Mutating a minibinder against a Bacteroidota response regulator

The target is a DNA-binding response regulator from Bacteroidota, or possibly one domain of it.

Target sequence: MNKINVVLVDDHKLFRDGLKSLLHNTEDITVVGEFGNANDLIEQMDQLAAQIIITDISMPGMNGIELTQYLAKKHPCIKTIILSMHNNKEFILSAMDAGAKAYLPKDIAGEELNKAIQEVNKGNEYFNQGISNIVMRSLMRGNKDDKNHGELTKRETEVLRLVADGFMNKEVADQLSISVRTIDCHKNNIMSKLGLNTTAELVKYAIKNHIIEVN

Starting binder: SRSDAEADQLFFDLRFFLKNLVAKSKRLRGRYRRLLEELEERYEEARRRGRADDFLEEMVDRLEREFGDDLDEYEQEFVDQFREELEERRRRQ

A model of the two together, with the target as the first chain:
Amino acid sequence: MNKINVVLVDDHKLFRDGLKSLLHNTEDITVVGEFGNANDLIEQMDQLAAQIIITDISMPGMNGIELTQYLAKKHPCIKTIILSMHNNKEFILSAMDAGAKAYLPKDIAGEELNKAIQEVNKGNEYFNQGISNIVMRSLMRGNKDDKNHGELTKRETEVLRLVADGFMNKEVADQLSISVRTIDCHKNNIMSKLGLNTTAELVKYAIKNHIIEVN
Amino acid sequence: SRSDAEADQLFFDLRFFLKNLVAKSKRLRGRYRRLLEELEERYEEARRRGRADDFLEEMVDRLEREFGDDLDEYEQEFVDQFREELEERRRRQ
Repeated sequence: MNKINVVLVDDHKLFRDGLKSLLHNTEDITVVGEFGNANDLIEQMDQLAAQIIITDISMPGMNGIELTQYLAKKHPCIKTIILSMHNNKEFILSAMDAGAKAYLPKDIAGEELNKAIQEVNKGNEYFNQGISNIVMRSLMRGNKDDKNHGELTKRETEVLRLVADGFMNKEVADQLSISVRTIDCHKNNIMSKLGLNTTAELVKYAIKNHIIEVN
Repeated sequence: SRSDAEADQLFFDLRFFLKNLVAKSKRLRGRYRRLLEELEERYEEARRRGRADDFLEEMVDRLEREFGDDLDEYEQEFVDQFREELEERRRRQ
């Protein structure tokens, strides 16, 4: 029985009851907790085997975006889905900056919610087409400056460029005047930050993102 | 008003619940959809006449009368909680 453990956070009990009813009819999902506010969830996090938190934005005290930021820092293996009545660009971008894996309307159809839960559990992001266009436009502005968590350091960017250009670890170490062991640490940190597992994936990433040019 | 906003929230909760019943049940989909459509079509007028609570109670009564044997325990719990919220609103008048 490989069910996905989901927790609901919304200050509106009747809506939570509706979500529980909806998710109960889904064979792959178990609601293992529900809370009317973020603080009650946080107090019980260690007692839950939660994999996904579904949260509203508009809650008294800690709101859903703040909760998402907290979870990304303190419980990085837990994934967050935001349900909201708002489709406002600023809320969507703030939720994504906080680490949310999905941003969905509160009147979402049950089949789409189940699909979103499945994709987020696999490690994917889930956004509808309108939200995807907003995200794409934000990325295409080009400059991912000071606000992005998990961005590469200056040193990591230098290492990524040289590795992607095909320099061996010794050559990278020589060029940067650091040890080969330090290069290995930088490569592992880069892979972790970018969600990559192999040097080939690093090279593909560098080409796709115009960090290097292929001649 | 605040009282109107609370009734509107109950309307949205019932609408969400009915939408989920429509999506879940191939056998009853058409009958659930008719109830959902009636909820959506009549609520605003009932609200304007100050009869939102009476109308919402009518709708949940019909849901339970027509489909009560088809609701699972979680769906019945929603219906029970919805009635409790309506009763609490009436007591506050």

None of these binders has been made or tested, so every structure and binding outcome here is a prediction.

1. Do Glu77Ala and Gln81Arg strengthen the binder's hold on the target? Both sit in the binder's helix 4, where Glu77 has no lasting target contact and Gln81 rests against target Leu14. Result: Yes, predicted binding strengthens, and this design becomes the incumbent, the best so far. Arg81 still touches Leu14, adds packing against target Lys13 and Asp17, and forms a salt bridge with Asp17. Binder Phe12 also gains contact with target Asp107. Ala77 makes no steady contact, so the salt bridge is a plausible cause despite Lys13's nearby positive charge, though neither mutation is tried alone.

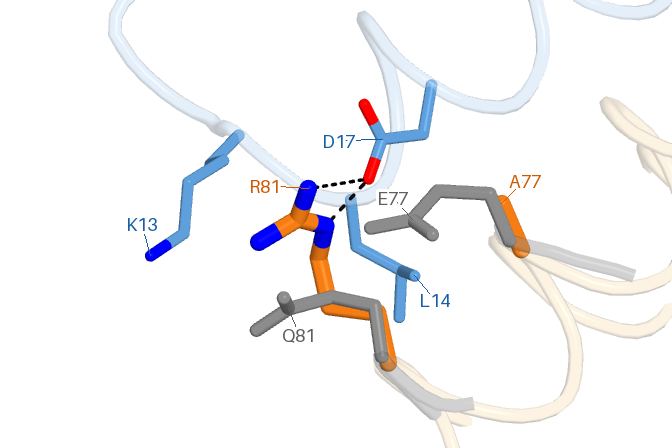
Gln81Arg and Glu77Ala, with old side chains in gray, new ones in orange, and target Lys13, Leu14 and Asp17 in blue. Here and below, any dashes link polar atoms that lie close in one sampled model; the text counts only contacts that most of the models share.

2. Do Leu10Tyr and Arg81Tyr reduce the binder's affinity? Leu10, in helix 1, only grazes target Leu14, while Arg81 holds the salt bridge to target Asp17. Result: Yes, predicted affinity falls sharply, and the binder cannot be placed reliably on the target. Tyrosine cannot form that salt bridge, and a ring may crowd position 10, but the two effects cannot be separated.

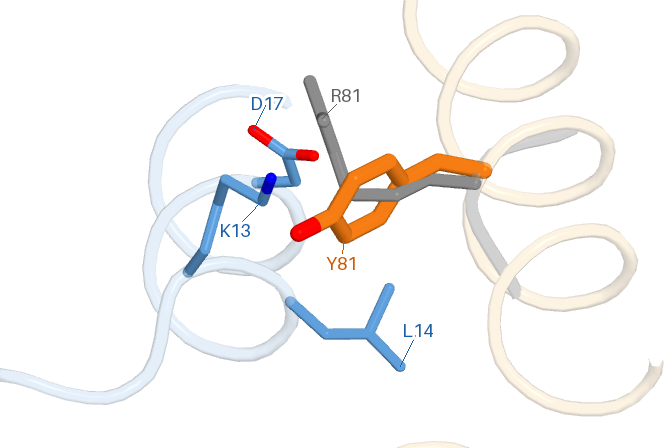
Arg81Tyr laid onto the earlier design's pose, beside target Lys13, Leu14 and Asp17.

3. If you tried Leu10Ile alone, what would you anticipate? The leucine makes just that glancing contact with target Leu14. Result: A large predicted decline. Isoleucine grazes Leu14 too, but binder Phe12 loses target Phe15 and Lys106, and binder Asp13 stops packing against target His12. Isoleucine branches close to the backbone, which may disturb how helix 1 presents these neighbors.

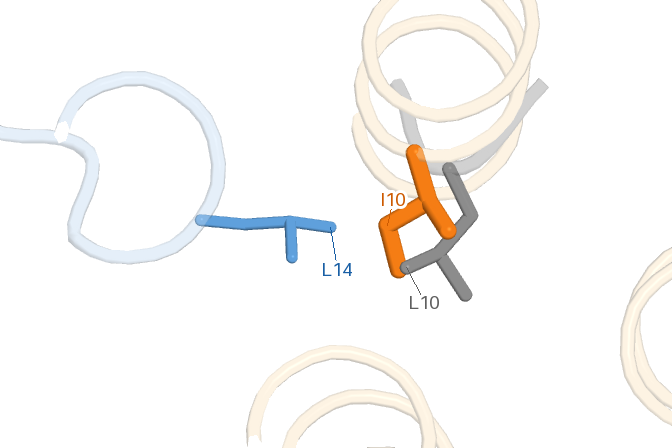
Leu10Ile beside target Leu14.

4. May I ask whether Ala23Leu, Arg81Ala and Phe82Asn are bad news for binding? Ala23, in helix 1, has no steady target contact. In helix 4, Arg81 pairs with target Asp17, and both it and Phe82 lean on target Leu14. Result: Yes, the prediction is very bad news, with no trustworthy bound arrangement. Losing a salt bridge and the nonpolar cover over Leu14 could explain it, although Leu23 may contribute.

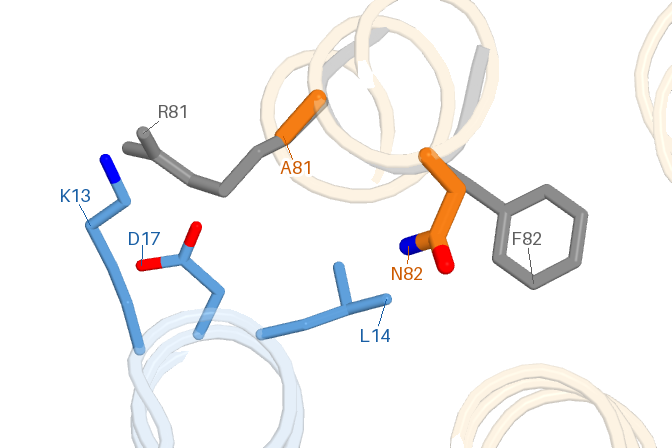
Arg81Ala and Phe82Asn laid onto the earlier design's pose, near target Lys13, Leu14 and Asp17.

5. Phe82Leu: keep or toss? The phenylalanine's one target partner is Leu14. Result: Either, since predicted binding is about the same, and the incumbent stays with Phe82. Leucine also meets Leu14, although binder Asp13 loses its packing against target His12. In this design, a smaller hydrophobic side chain appears adequate.

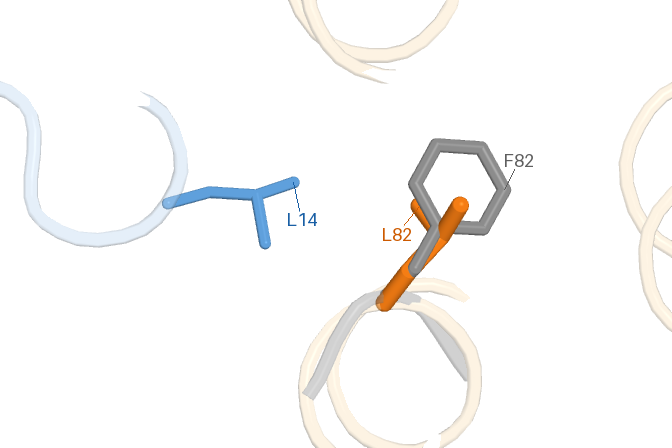
Phe82Leu next to target Leu14.

6. Do Phe12Tyr, Asp13Gln and Phe78Leu tighten the binder's grip? In helix 1, Phe12 contacts target Phe15, Met85, Lys106 and Asp107, while Asp13 hydrogen-bonds to target His12 and touches both it and Leu14. In helix 4, Phe78 lies over target Leu14, Asp17 and Gly18. Result: No, predicted binding gets much weaker, and no dependable complex emerges. An added hydroxyl at 12, an altered hydrogen-bonding group at 13 or the missing ring at 78 could each be responsible.

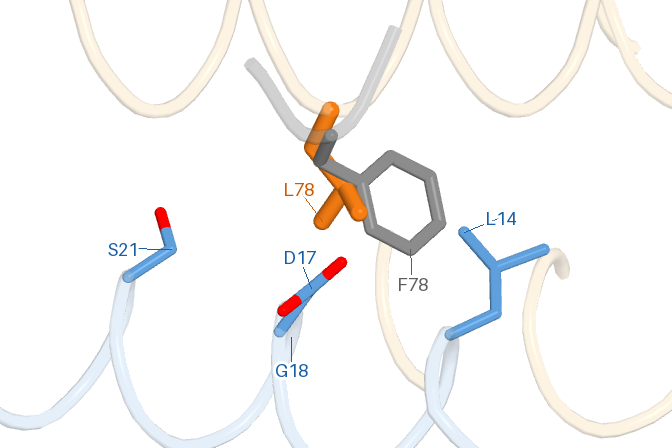
Phe78Leu with target Leu14, Asp17, Gly18 and Ser21.

7. Does Tyr74Thr lower affinity? In the incumbent, this helix 4 tyrosine lies along target Lys20, Ser21 and His24. Result: Yes, computed affinity decreases. Threonine retains Ser21 and His24 but loses Lys20. It is probably too short to cover the stretch of target helix that the ring spans.

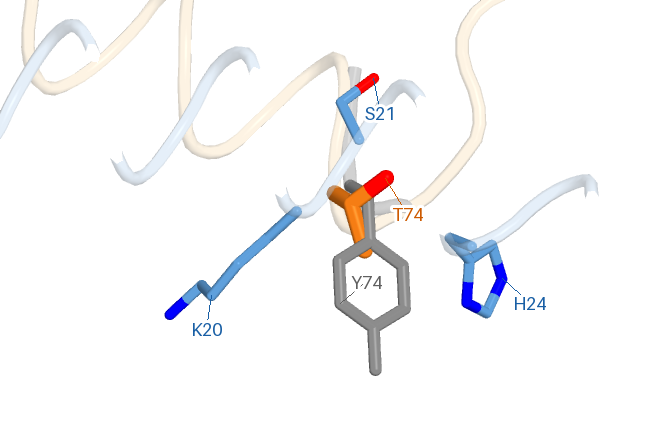
Tyr74Thr facing target Lys20, Ser21 and His24.

8. What would you expect from Tyr74His, which puts a different ring where tyrosine meets target Lys20, Ser21 and His24? Result: A steep decline in predicted binding. Histidine touches Ser21 and His24 and even hydrogen-bonds to the latter, but it too misses Lys20. A new hydrogen bond apparently cannot replace tyrosine's broader packing. The contacts do not explain why histidine fares worse than threonine.

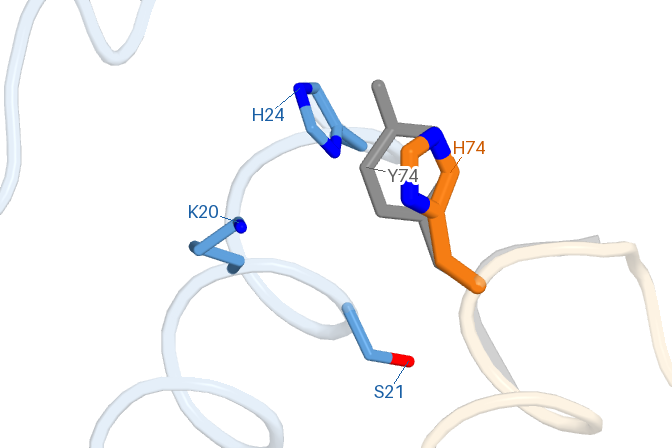
Tyr74His facing target Lys20, Ser21 and His24.

9. Would you say that Asp13Tyr, Lys24Arg and Arg89Gln spell trouble for binding? In helix 1, Asp13 hydrogen-bonds to target His12 and packs against it and Leu14, while Lys24 touches target Asn25. Arg89, in helix 4, has no stable target partner. Result: No, the prediction is good news, and all three enter the new incumbent. Tyr13 preserves the aspartate's contacts, hydrogen bond included, and adds target Phe15. Arg24 still touches Asn25, and Gln89 stays off the interface. Binder Gln9 now hydrogen-bonds to His12 instead of packing on it, and binder Phe12 lets go of Phe15. Tyrosine plausibly suits this partly polar, partly hydrophobic patch, though its effect is not isolated.

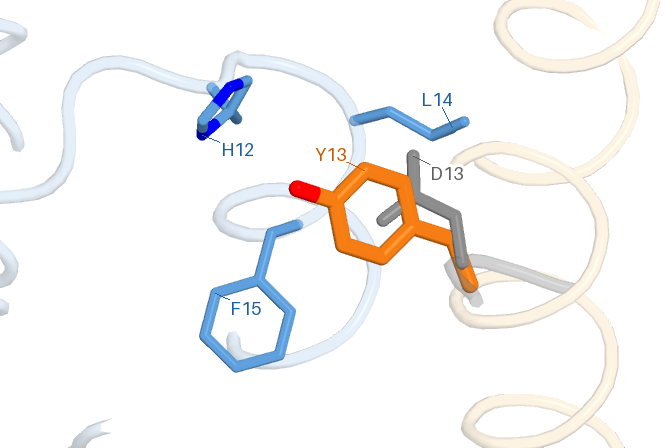
Asp13Tyr among target His12, Leu14 and Phe15.

10. Phe12Gln, Lys19Leu and Tyr74Leu: keep or toss? Phe12 now rests on target Met85, Lys106 and Asp107. Lys19, also in helix 1, brushes Asp107, and Tyr74 spans target Lys20, Ser21 and His24. Result: Toss, as predicted binding is far worse and the binder's position becomes uncertain. Two aromatic contacts change at once, along with a charge near Asp107. The earlier replacements make Tyr74 a suspect, but hardly the only one.

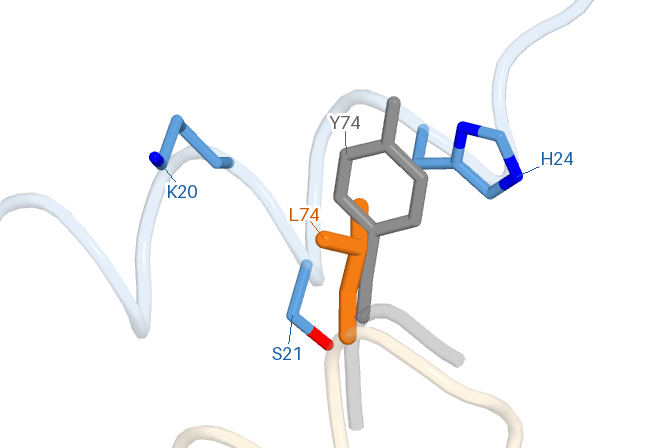
Tyr74Leu alongside target Lys20, Ser21 and His24.

11. Does Phe82Leu strengthen binding when made in the present incumbent? Phe82 still sits against target Leu14. Result: No, predicted binding gets much weaker. Leucine again keeps the Leu14 contact, and binder Gln9 even gains packing against target His12, so the contacts do not account for the drop. The same mutation was neutral in design 5. Its effect may depend on the surrounding sequence, perhaps because Tyr13 now also touches Leu14.

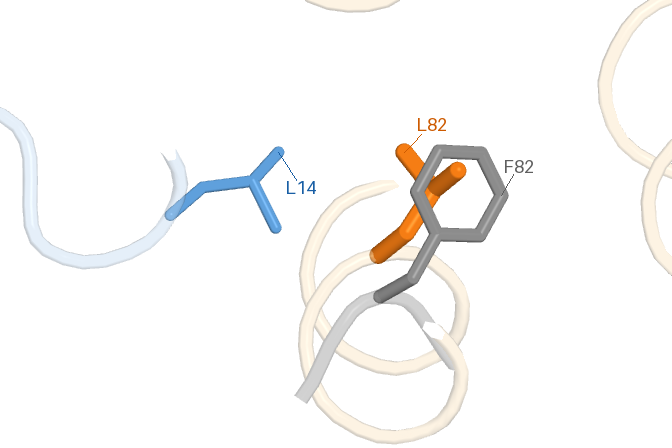
Phe82Leu next to target Leu14.

12. Does the reversal Arg24Lys cost any affinity? The arginine lies against target Asn25. Result: No, predicted affinity seems steady, and the incumbent keeps Arg24. Lysine makes the same contact, while binder Arg81 loses its packing against target Asp17. Either long, basic side chain seems to serve, which suggests that Lys24Arg contributed little in design 9.

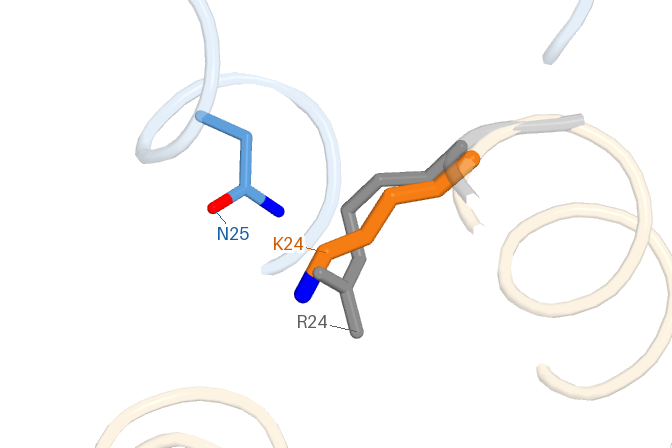
Arg24Lys beside target Asn25.

13. Suppose you tried Tyr74Asp, placing an acid where the ring meets target Lys20, Ser21 and His24. What would you anticipate? Result: A large predicted decline, with no convincing placement of the binder. One might imagine aspartate pairing with Lys20, but it is short and costly to bury. Like threonine and histidine, it probably lacks tyrosine's reach and packing surface.

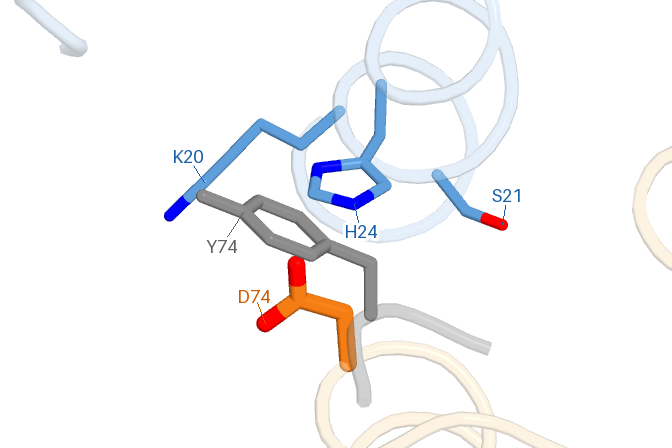
Tyr74Asp near target Lys20, Ser21 and His24.

14. Might Phe12Leu be bad news for binding? The ring nestles against target Met85 and the loop residues Lys106 and Asp107. Result: Yes, predicted binding suffers badly, and the complex can no longer be modelled with confidence. This single mutation shows that being hydrophobic is not enough here. The site probably needs phenylalanine's size and flat shape, and the earlier designs carrying tyrosine or glutamine are consistent with a selective site.

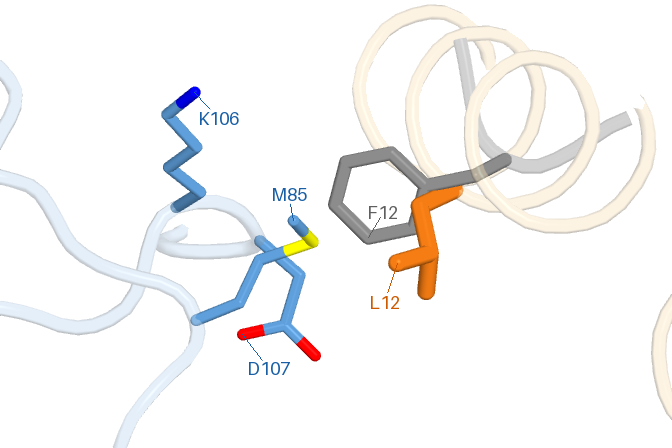
Phe12Leu with target Met85, Lys106 and Asp107.

15. Leu10Ala, Phe16Asp and Asp72Gly: worth keeping or not? Leu10 skims target Leu14, and Phe16, also in helix 1, lies on target Phe15, Gly18 and Leu19. Asp72, in a binder loop, hydrogen-bonds to target Asn25. Result: Toss them, since predicted binding worsens greatly and no reliable pose remains. A charge on Phe16's nonpolar patch is an obvious suspect, but the lost Asp72 side chain and the smaller residue at 10 could also matter.

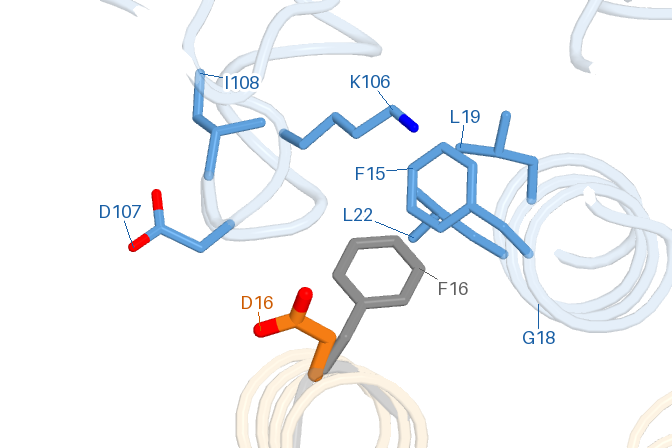
Phe16Asp laid onto the earlier design's pose, amid target Phe15, Gly18, Leu19, Leu22, Lys106, Asp107 and Ile108.

16. Does Glu75Asp give the binder a firmer hold? This helix 4 glutamate makes only faint contact with target Ser21 and Asn25. Result: Yes, predicted binding strengthens, and Asp75 joins the incumbent. It forms a hydrogen bond to Ser21. With the same charge and one fewer methylene, aspartate probably holds its carboxylate at a better distance from the serine, with less flexibility to give up.

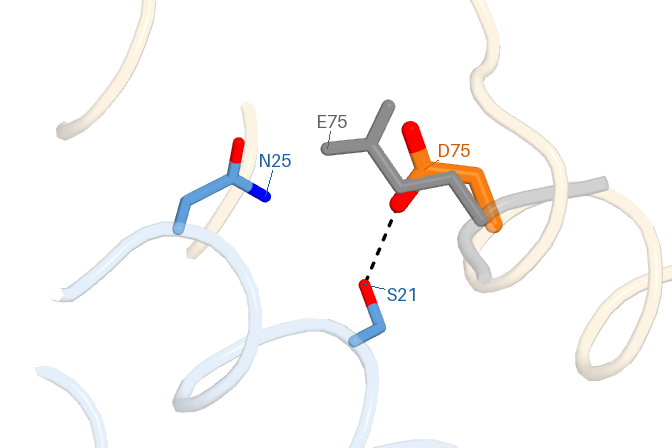
Glu75Asp near target Ser21 and Asn25.

17. Do Leu10Ile, Glu58Arg and Phe82Leu weaken affinity? Leu10 grazes target Leu14, Phe82 packs against it, and Glu58, in helix 3, has no persistent target contact. Result: Yes, predicted affinity drops sharply. Leu82 still meets Leu14, but neither Ile10 nor Arg58 holds a target contact. Binder Tyr13 loses both its hydrogen bond and its packing with target His12, and binder Phe16 loses target Leu19. Helix 1 may be disturbed, as in design 3, though the blame cannot be assigned to one mutation.

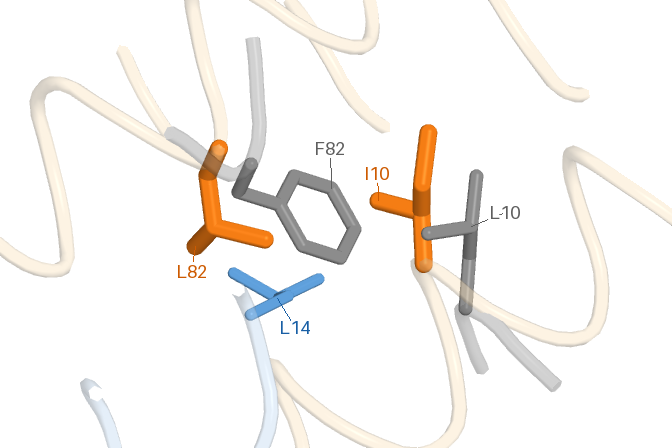
Phe82Leu and Leu10Ile around target Leu14.

The best overall is design 16, which carries Asp13Tyr, Lys24Arg, Glu75Asp, Glu77Ala, Gln81Arg and Arg89Gln. It is predicted to bind far better than the starting binder, with a confidently modelled interface.

Final binder: SRSDAEADQLFFYLRFFLKNLVARSKRLRGRYRRLLEELEERYEEARRRGRADDFLEEMVDRLEREFGDDLDEYDQAFVDRFREELEEQRRRQ

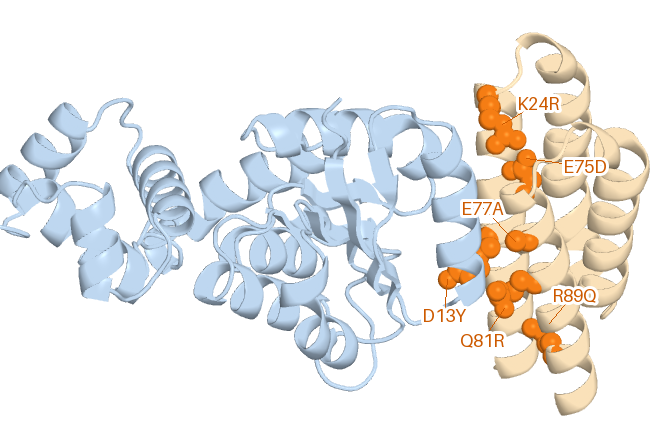
The whole final complex, with the target in pale blue, the binder in pale orange, and side chains that differ from the start as orange spheres.

What does this target want? The predictions favor aromatic side chains on binder helices 1 and 4. Single mutations support phenylalanine at 12, against target Met85, Lys106 and Asp107, and tyrosine at 74, across target Lys20, Ser21 and His24. Phenylalanine is also the safer choice at 82, on target Leu14. Binder Phe16 and Phe78 cover the surface around target Gly18, and binder Tyr13 joins packing with a hydrogen bond to target His12, though these three positions change only alongside others.

Around those rings, the predictions favor well-placed polar groups: aspartate at 75 for target Ser21 and, probably, arginine at 81 for target Asp17. Binder Gln9 and Asp72 add hydrogen bonds to target His12 and Asn25 respectively, binder Asn20 rests on target Leu22, and position 24 accepts arginine or lysine.

The predictions argue against shrinking the interface rings, even in exchange for a hydrogen bond, and against short or acidic residues at 74. They also favor leaving binder Leu10 alone, since even isoleucine is poorly tolerated at this position that scarcely meets the target.